Q: The target is a bacterial cupin domain-containing protein: MDEDVKIVPKGWGEERWLHNDEMYCGKLLIVLKDKNCSLHYHKLKTETFYIAKGHLRMEMCDLEHAQQEPPQIQEVFDMKEGDCILLTPGMVHRFTGIADETHIMEFSTQHFDEDSYRIVKGS

The starting binder is a nanobody: QVQLQESGGGLVQAGGSLRLSCAASGIPFGFSNLAWYRQTPGKQRERIAIIYNNHLEFYVDSVKGRFTISRDDAKNTMYLQMNSLIPEDTAVYYCNLWALIGGEIEEFWGRGTQVTVSS

Folding the sequences together gives this model.
Amino acid sequence: MDEDVKIVPKGWGEERWLHNDEMYCGKLLIVLKDKNCSLHYHKLKTETFYIAKGHLRMEMCDLEHAQQEPPQIQEVFDMKEGDCILLTPGMVHRFTGIADETHIMEFSTQHFDEDSYRIVKGS
Amino acid sequence: QVQLQESGGGLVQAGGSLRLSCAASGIPFGFSNLAWYRQTPGKQRERIAIIYNNHLEFYVDSVKGRFTISRDDAKNTMYLQMNSLIPEDTAVYYCNLWALIGGEIEEFWGRGTQVTVSS
Repeated sequence: MDEDVKIVPKGWGEERWLHNDEMYCGKLLIVLKDKNCSLHYHKLKTETFYIAKGHLRMEMCDLEHAQQEPPQIQEVFDMKEGDCILLTPGMVHRFTGIADETHIMEFSTQHFDEDSYRIVKGS
Repeated sequence: QVQLQESGGGLVQAGGSLRLSCAASGIPFGFSNLAWYRQTPGKQRERIAIIYNNHLEFYVDSVKGRFTISRDDAKNTMYLQMNSLIPEDTAVYYCNLWALIGGEIEEFWGRGTQVTVSS
């Protein structure tokens, strides 16, 4: 029995793709301390982040604020083990690892690489 | 079918208070994010408060300390407590949520309720 988890290296850690098809997507995101993903949004994807381990900082804003120069963050908050947040299309977000290693379980609709709209590059 | 019904708007003197309610039917709030927007004539609709599925609350600066968003998931109702109202708060207030319907994410809006703050 072959079960392949796709590992995708990132400047901030890695993604482990558990599943991705037209019905749903599941990923484990491993975020290193002081590393961040891009400030980005999706037009199609709806996703839930659940913090399985560690401590994450979230920065969020709407598209109007993201398109200002410089982008204007509206919301900054921390997420710890057991915390959960729903991210819907058009919600611009960036996460930063606070603990040495933070694990995010991502549950979402189908992921497409072309559905990621980057505002600011990550680590 | 998801429907949003707003109540609690009206005319109030400056310095007064109002409590807006938004009841949803057709979907339990569950894991939804809920928001209040407002709009004055000739301007874009502005999100003034949001309460996330994890119950974190955020506000734009113009209403911080005066407005409080809350949710009662058991009643499928969210609220906006508006204190220390000023004439600049005069607007149509809309409730907003996103729901997954038949495998697709959709955004829903209430009809809006007028709030008028007189000096």

Where is the site?

A: It lies along target strands carrying Met60, Gln74, Glu75, Phe77 to Met79 and Asp83 to Leu86, with loops adding Thr46, Thr88, Pro89, Met91 and Thr109. All structures and binding outcomes here are computed predictions, not measurements. Numbering runs sequentially along each chain, without an antibody scheme.

Q: Call the best design so far the parent. Is a candidate with tyrosine 52 to methionine, phenylalanine 58 to asparagine and alanine 99 to glycine predicted to bind more strongly?

A: No, it appears to bind more weakly. Neither the start nor this CDR2 and CDR3 variant is reliably placed on the target, so contacts cannot say why.

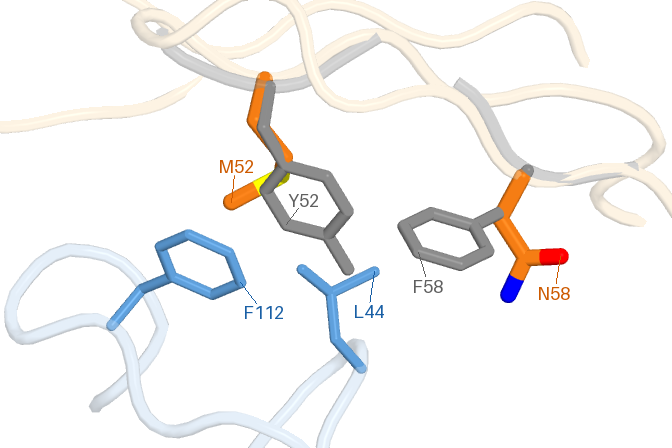
Tyrosine 52 to methionine and phenylalanine 58 to asparagine, parent overlaid on the candidate's pose, with old side chains gray, new ones orange and target Leu44 and Phe112 blue. Dashes in these pictures mark polar contacts in a single prediction; some don't hold up in repeat predictions, and the text doesn't count them.

Q: How does phenylalanine 31 to histidine, with tyrosine 52 to valine, asparagine 53 to glycine and asparagine 54 to lysine, stack up against the parent?

A: Behind it in predicted binding. CDR1 and CDR2 each lose a large aromatic side chain, and the placement stays uncertain.

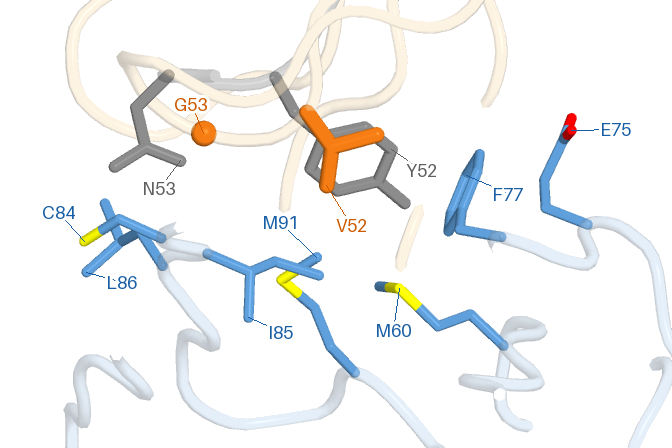
Tyrosine 52 to valine and asparagine 53 to glycine, with target Glu75, Ile85 and Leu86.

Q: Is the effect of phenylalanine 31 to tyrosine, serine 32 to alanine and leucine 56 to arginine positive, negative or null?

A: Negative for computed affinity. CDR1 gains one hydroxyl and loses another while CDR2 gains a charge, with no dependable interface to interpret.

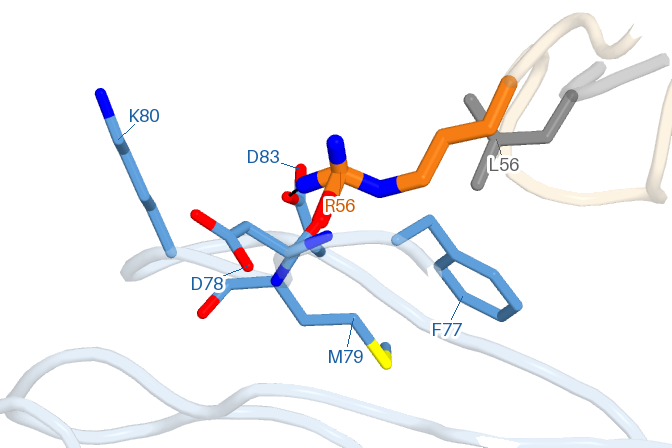
Leucine 56 to arginine, with target Phe77, Asp78 and Asp83.

Q: If we introduce tyrosine 52 to arginine alone, should the binder improve?

A: No, expect a decline. A flexible cation replaces the CDR2 ring, and the binder still has no settled position.

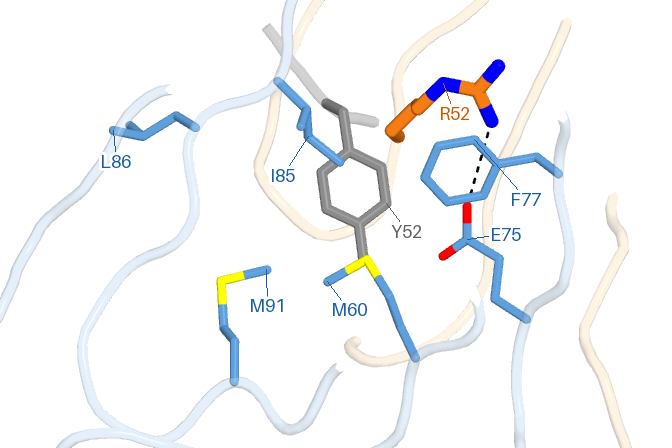
Tyrosine 52 to arginine, with target Met60, Glu75 and Ile85.

Q: Is tryptophan 98 to glutamine, in CDR3, predicted to strengthen binding?

A: No, binding appears weaker. A bulky ring becomes a small amide, but its surroundings are too uncertain to suggest a cause.

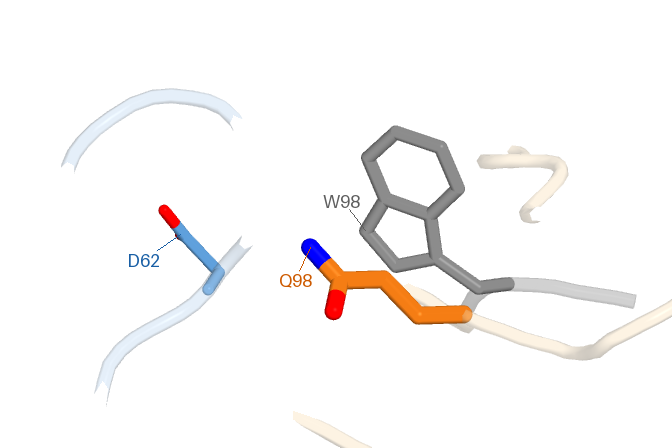
Tryptophan 98 to glutamine, parent overlaid on the candidate's pose, with target Asp62.

Q: How does a candidate with asparagine 33 to arginine, tyrosine 52 to phenylalanine, asparagine 53 to aspartate and phenylalanine 58 to tyrosine compare?

A: It is predicted to fall behind. These CDR1 and CDR2 edits yield no trustworthy contacts, and the start remains the parent.

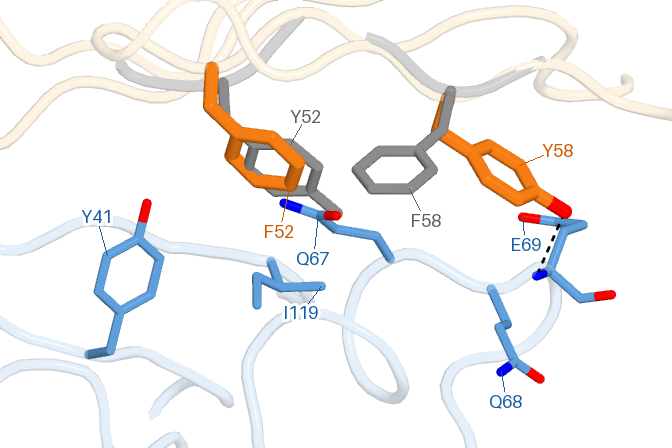
Tyrosine 52 to phenylalanine and phenylalanine 58 to tyrosine, parent overlaid on the candidate's pose, with target Tyr41, Gln68 and Ile119.

Q: What is the effect on affinity of histidine 55 to asparagine, tryptophan 98 to arginine and isoleucine 105 to phenylalanine?

A: Strongly positive in the prediction, making this the new parent. The binder now takes a defined position. In CDR3, Arg98 hydrogen-bonds to target Thr88 and the backbone of Pro89, while Phe105 rests against both. Aromatic faces pair well with proline rings, so this may anchor the loop. Asn55 in CDR2 makes no lasting contact, though no single edit can take the credit.

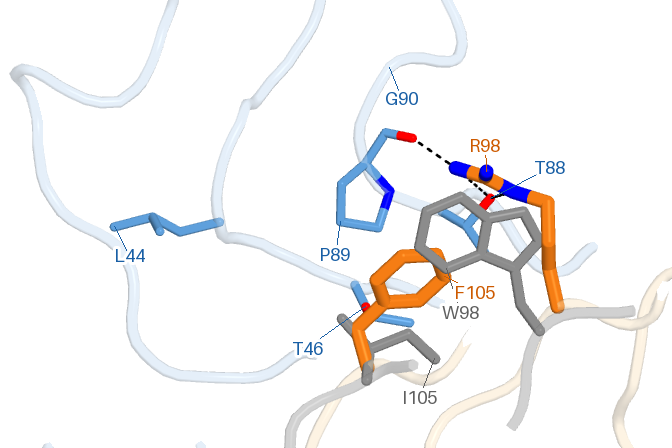
Tryptophan 98 to arginine and isoleucine 105 to phenylalanine, with target Thr88 and Pro89.

Q: Should we expect improvement from phenylalanine 31 to tyrosine?

A: No, expect no meaningful change, so Phe31 stays. Either ring in CDR1 only grazes target Leu86, apparently leaving the added hydroxyl little to do.

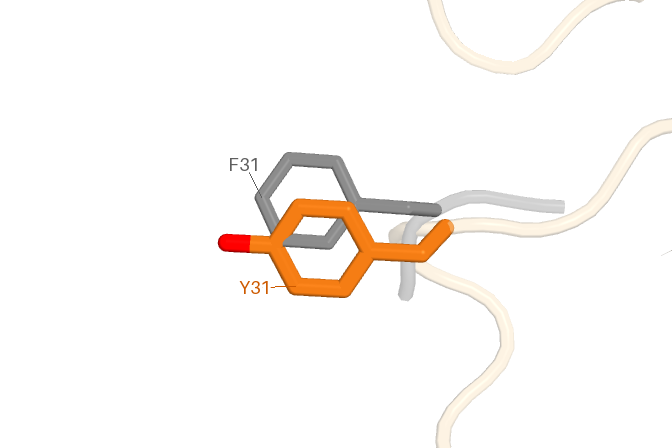
Phenylalanine 31 to tyrosine, with no target residue close enough to draw.

Q: Are tyrosine 52 to phenylalanine, leucine 56 to lysine and leucine 100 to isoleucine predicted to tighten binding?

A: No, it appears far weaker, and the parent stands. Phe52 still lies against target Met60, Ile85 and Met91, but loses contact with Glu75, including the hydrogen bond that needs tyrosine's hydroxyl. In CDR3, Ile100 keeps target Thr46 but loses Thr109, perhaps because it branches closer to the backbone. Lys56 touches target Phe77 as leucine does. Either loss could matter.

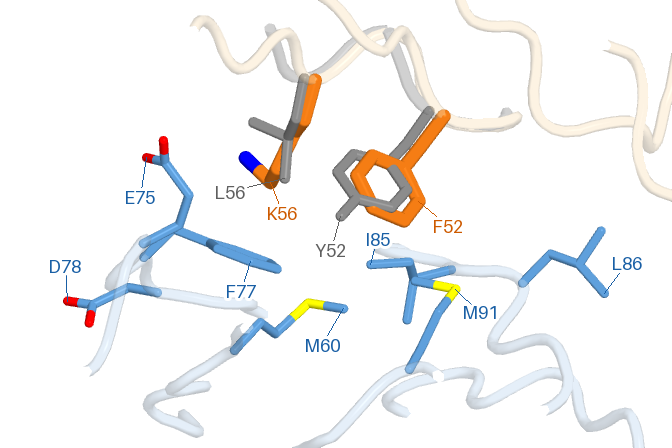
Tyrosine 52 to phenylalanine and leucine 56 to lysine, with target Glu75, Phe77 and Ile85.

Q: How do serine 32 to alanine, asparagine 55 to histidine, leucine 56 to arginine and arginine 98 to glutamine stack up together?

A: Ahead in predicted binding, and all four carry forward. Arg56 keeps the contact with target Phe77 and adds a salt bridge to Glu75, a plausible source of gain. Gln98 gives up the bond to target Pro89 but both hydrogen-bonds to Thr88 and nestles against it. Position 32 still only brushes target Leu86, and 55 stays unengaged. Elsewhere, binder Phe58 trades target Phe77 for Gln74, and binder Asn54 leaves target Ile85. Since Gln98 is a setback in the starting design, its value seems to depend on context.

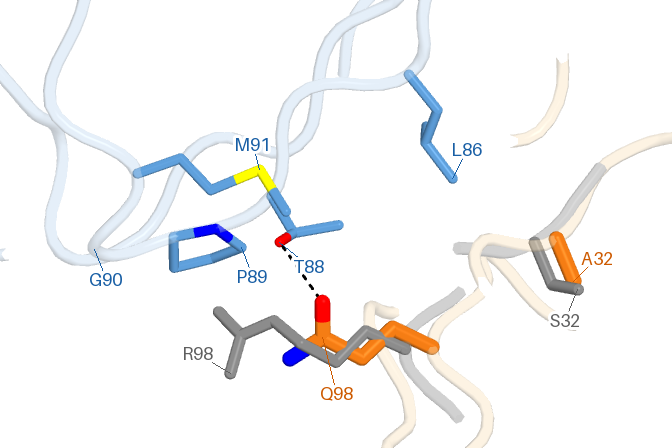
Arginine 98 to glutamine and serine 32 to alanine, with target Leu86, Thr88 and Pro89.

Q: Is the effect of isoleucine 50 to methionine, arginine 56 to tyrosine and phenylalanine 58 to tryptophan positive, negative or null?

A: Negative, as modelled, so these CDR2 edits are dropped. Met50 makes fuller contact with target Met91, and Trp58 keeps target Gln74 and Glu75. Tyr56 still meets target Phe77 but cannot form the salt bridge, which may outweigh the added packing.

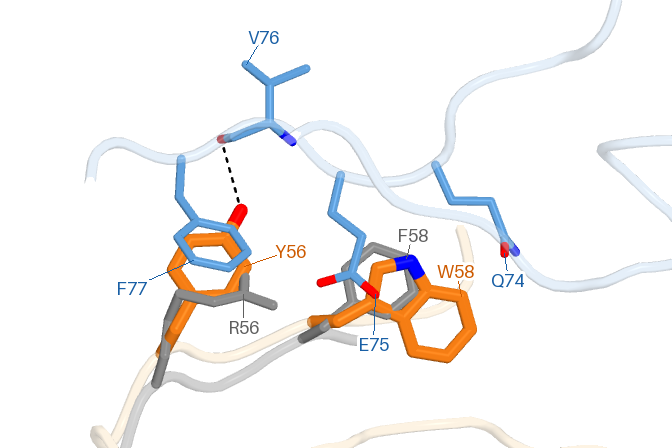
Arginine 56 to tyrosine and phenylalanine 58 to tryptophan, with target Gln74, Glu75 and Phe77.

Q: If we introduce asparagine 54 to leucine, should binding improve?

A: No, expect a decline, leaving the parent in place. Leu54 sits against target Asp83 and Cys84 but lacks asparagine's hydrogen bond to the Cys84 backbone. Binder Tyr52 also loses its packing against target Met60, Glu75 and Met91, suggesting that leucine pushes CDR2 out of position.

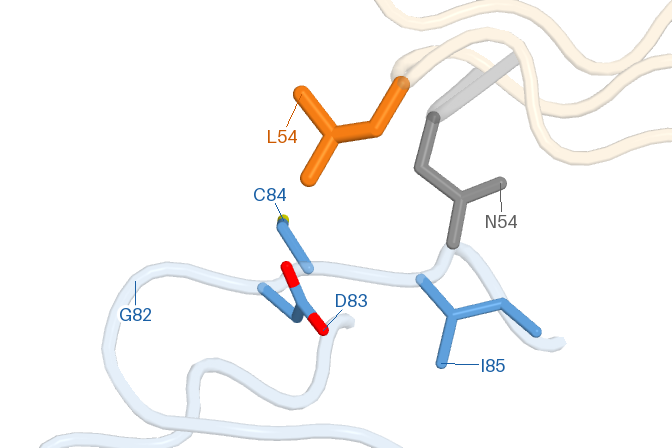
Asparagine 54 to leucine, with target Asp83, Cys84 and Ile85.

Q: Is a candidate with proline 28 to threonine, asparagine 54 to glycine and phenylalanine 58 to tryptophan predicted to bind more strongly?

A: Yes, it appears to, and it becomes the parent. Trp58 stays against target Glu75 and hydrogen-bonds to the Gln74 backbone, which phenylalanine's ring cannot do. Position 28 in CDR1 has no stable contact either way. Gly54 lets go of target Cys84, and binder Asn53 of target Ile85. The Cys84 bond thus looks dispensable, and leucine's problem is more likely its bulk. Trp58 also occurs in a losing candidate, so its own share is uncertain.

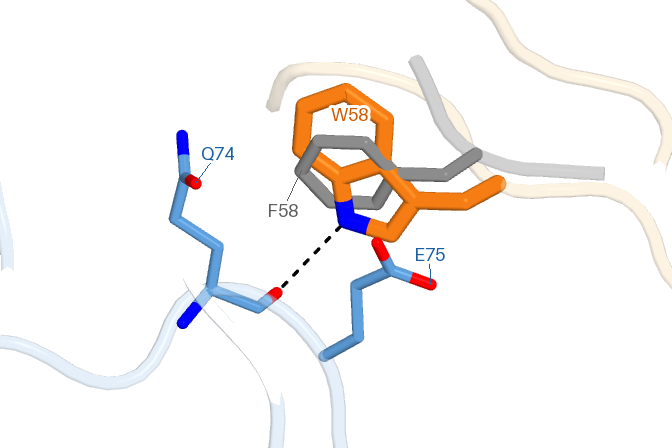
Phenylalanine 58 to tryptophan, with target Gln74 and Glu75.

Q: How does arginine 56 to lysine compare with that parent?

A: It comes out ahead in the prediction and is kept. The charge is unchanged, but the salt bridge moves from target Glu75 to Asp83. Lys56 also lies along target Phe77 and Met79 and hydrogen-bonds to the Asp78 backbone, so its compact tip probably suits this spot better than arginine's broad one. Binder Tyr52 shifts its packing from target Glu75 to Phe77. The earlier Lys56 candidate touches only Phe77 there, so the surrounding residues seem to matter.

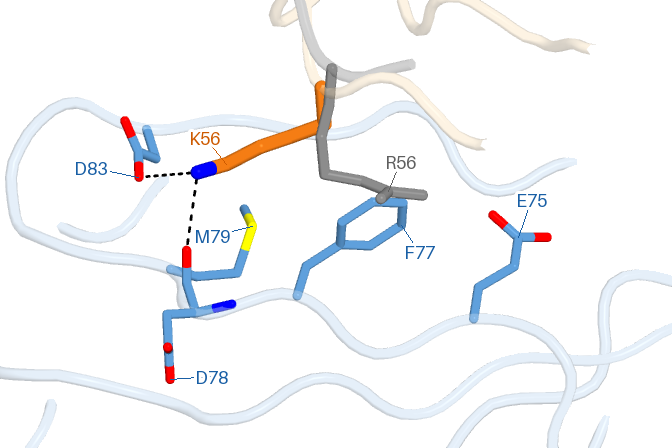
Arginine 56 to lysine, with target Glu75, Phe77, Asp78, Met79 and Asp83.

Q: What is the effect on affinity of asparagine 33 to tryptophan, tyrosine 52 to tryptophan and asparagine 53 to methionine?

A: Sharply negative, by prediction, and none is kept. The binder loses its defined position. In the parent, both asparagines hydrogen-bond to the backbone of target Leu86, while Tyr52 covers a hydrophobic patch and bonds to target Glu75. Larger side chains plausibly crowd this close fit.

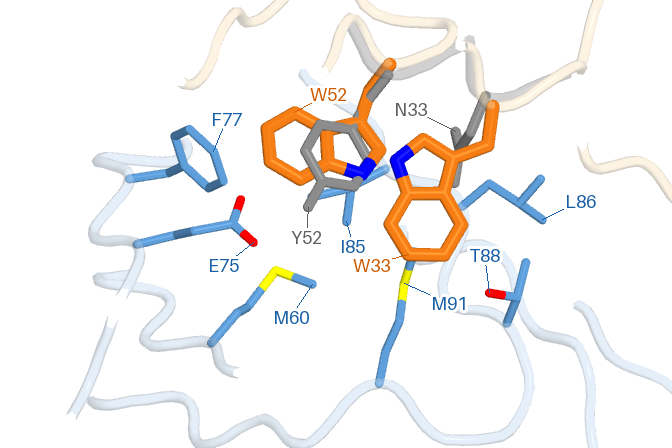
Tyrosine 52 to tryptophan and asparagine 33 to tryptophan, overlaid on the parent's pose, with target Glu75, Ile85 and Leu86.

Q: Should we expect a gain from tryptophan 58 to asparagine?

A: No, expect a steep decline, so Trp58 stays. This edit alone leaves the binder without a reliable placement. Asparagine can donate hydrogen bonds, but is probably too short to reach the backbone of target Gln74 while covering Glu75.

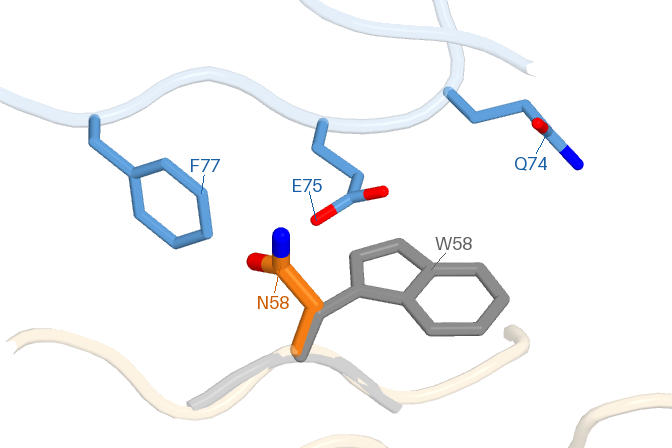
Tryptophan 58 to asparagine, overlaid on the parent's pose, with target Gln74, Glu75 and Phe77.

Q: Are asparagine 33 to phenylalanine, glutamine 98 to aspartate and leucine 100 to phenylalanine predicted to strengthen binding?

A: No, it appears much weaker, and the parent holds. No credible arrangement remains. Phe33 lacks the amide that bonds to target Leu86, Asp98 may fall short of target Thr88, and Phe100 may crowd target Thr46 and Thr109. These possibilities cannot be separated.

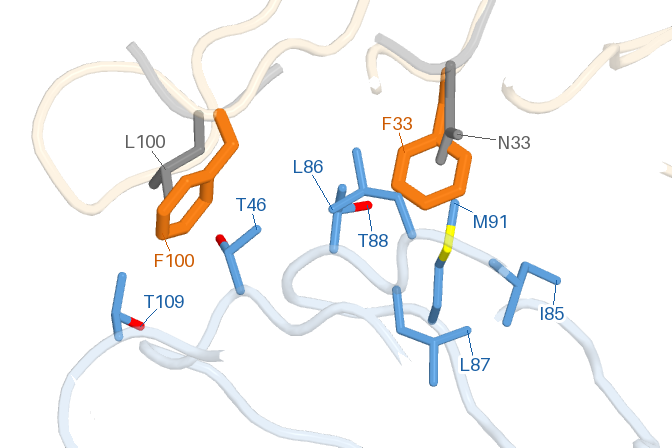
Asparagine 33 to phenylalanine and leucine 100 to phenylalanine, overlaid on the parent's pose, with target Thr46, Leu86 and Thr109.

Q: How does glutamate 57 to serine stack up?

A: Roughly level in predicted binding, so Glu57 remains. Either CDR2 side chain merely skims target Phe77, and the charge seems unimportant.

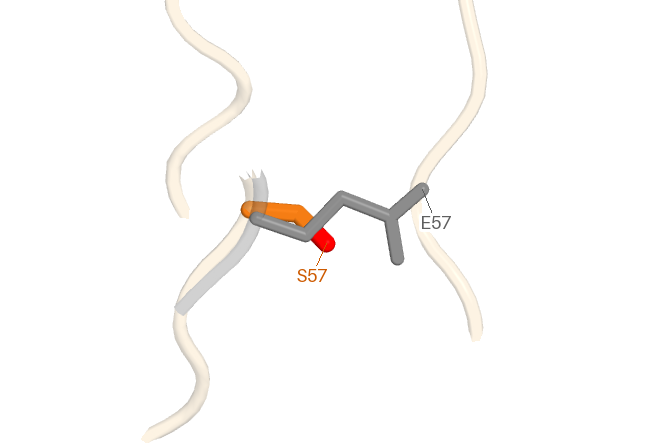
Glutamate 57 to serine, with no target residue close enough to draw.

Q: Which design is best overall?

A: The parent that arises from arginine 56 to lysine, predicted to bind far better than the start: QVQLQESGGGLVQAGGSLRLSCAASGITFGFANLAWYRQTPGKQRERIAIIYNGHKEWYVDSVKGRFTISRDDAKNTMYLQMNSLIPEDTAVYYCNLQALIGGEFEEFWGRGTQVTVSS

It differs from the start at Thr28, Ala32, Gly54, Lys56, Trp58, Gln98 and Phe105.

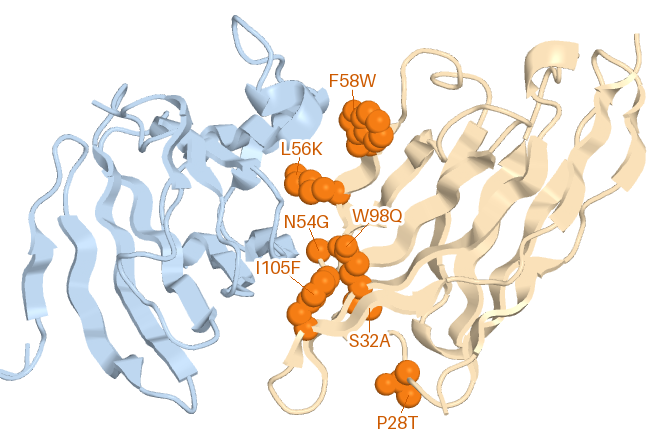
The whole complex, target pale blue and binder pale orange, with side chains that differ from the start as orange spheres.

Q: What does this target want from a binder?

A: The predictions favor side chains that combine packing with a polar bond. In CDR2, that means tyrosine at 52, covering target Met60, Phe77, Ile85 and Met91 while bonding to Glu75; lysine at 56, reaching past target Phe77 to Asp83; and tryptophan at 58, bonding to the target's Gln74 backbone. Small amides at 33 and 53 hold the backbone of target Leu86, and framework Arg47 pairs with target Glu75. In CDR3, they favor a long hydrogen-bonding residue at 98 for target Thr88, leucine at 100 against target Thr46 and Thr109, and an aromatic ring at 105 over target Pro89.

They disfavor leucine's bulk at 54 and a short side chain at 58. Less certainly, because those edits come in groups, they argue against large residues at 33 and 53, replacing Tyr52 or Leu100, and removing the positive charge at 56.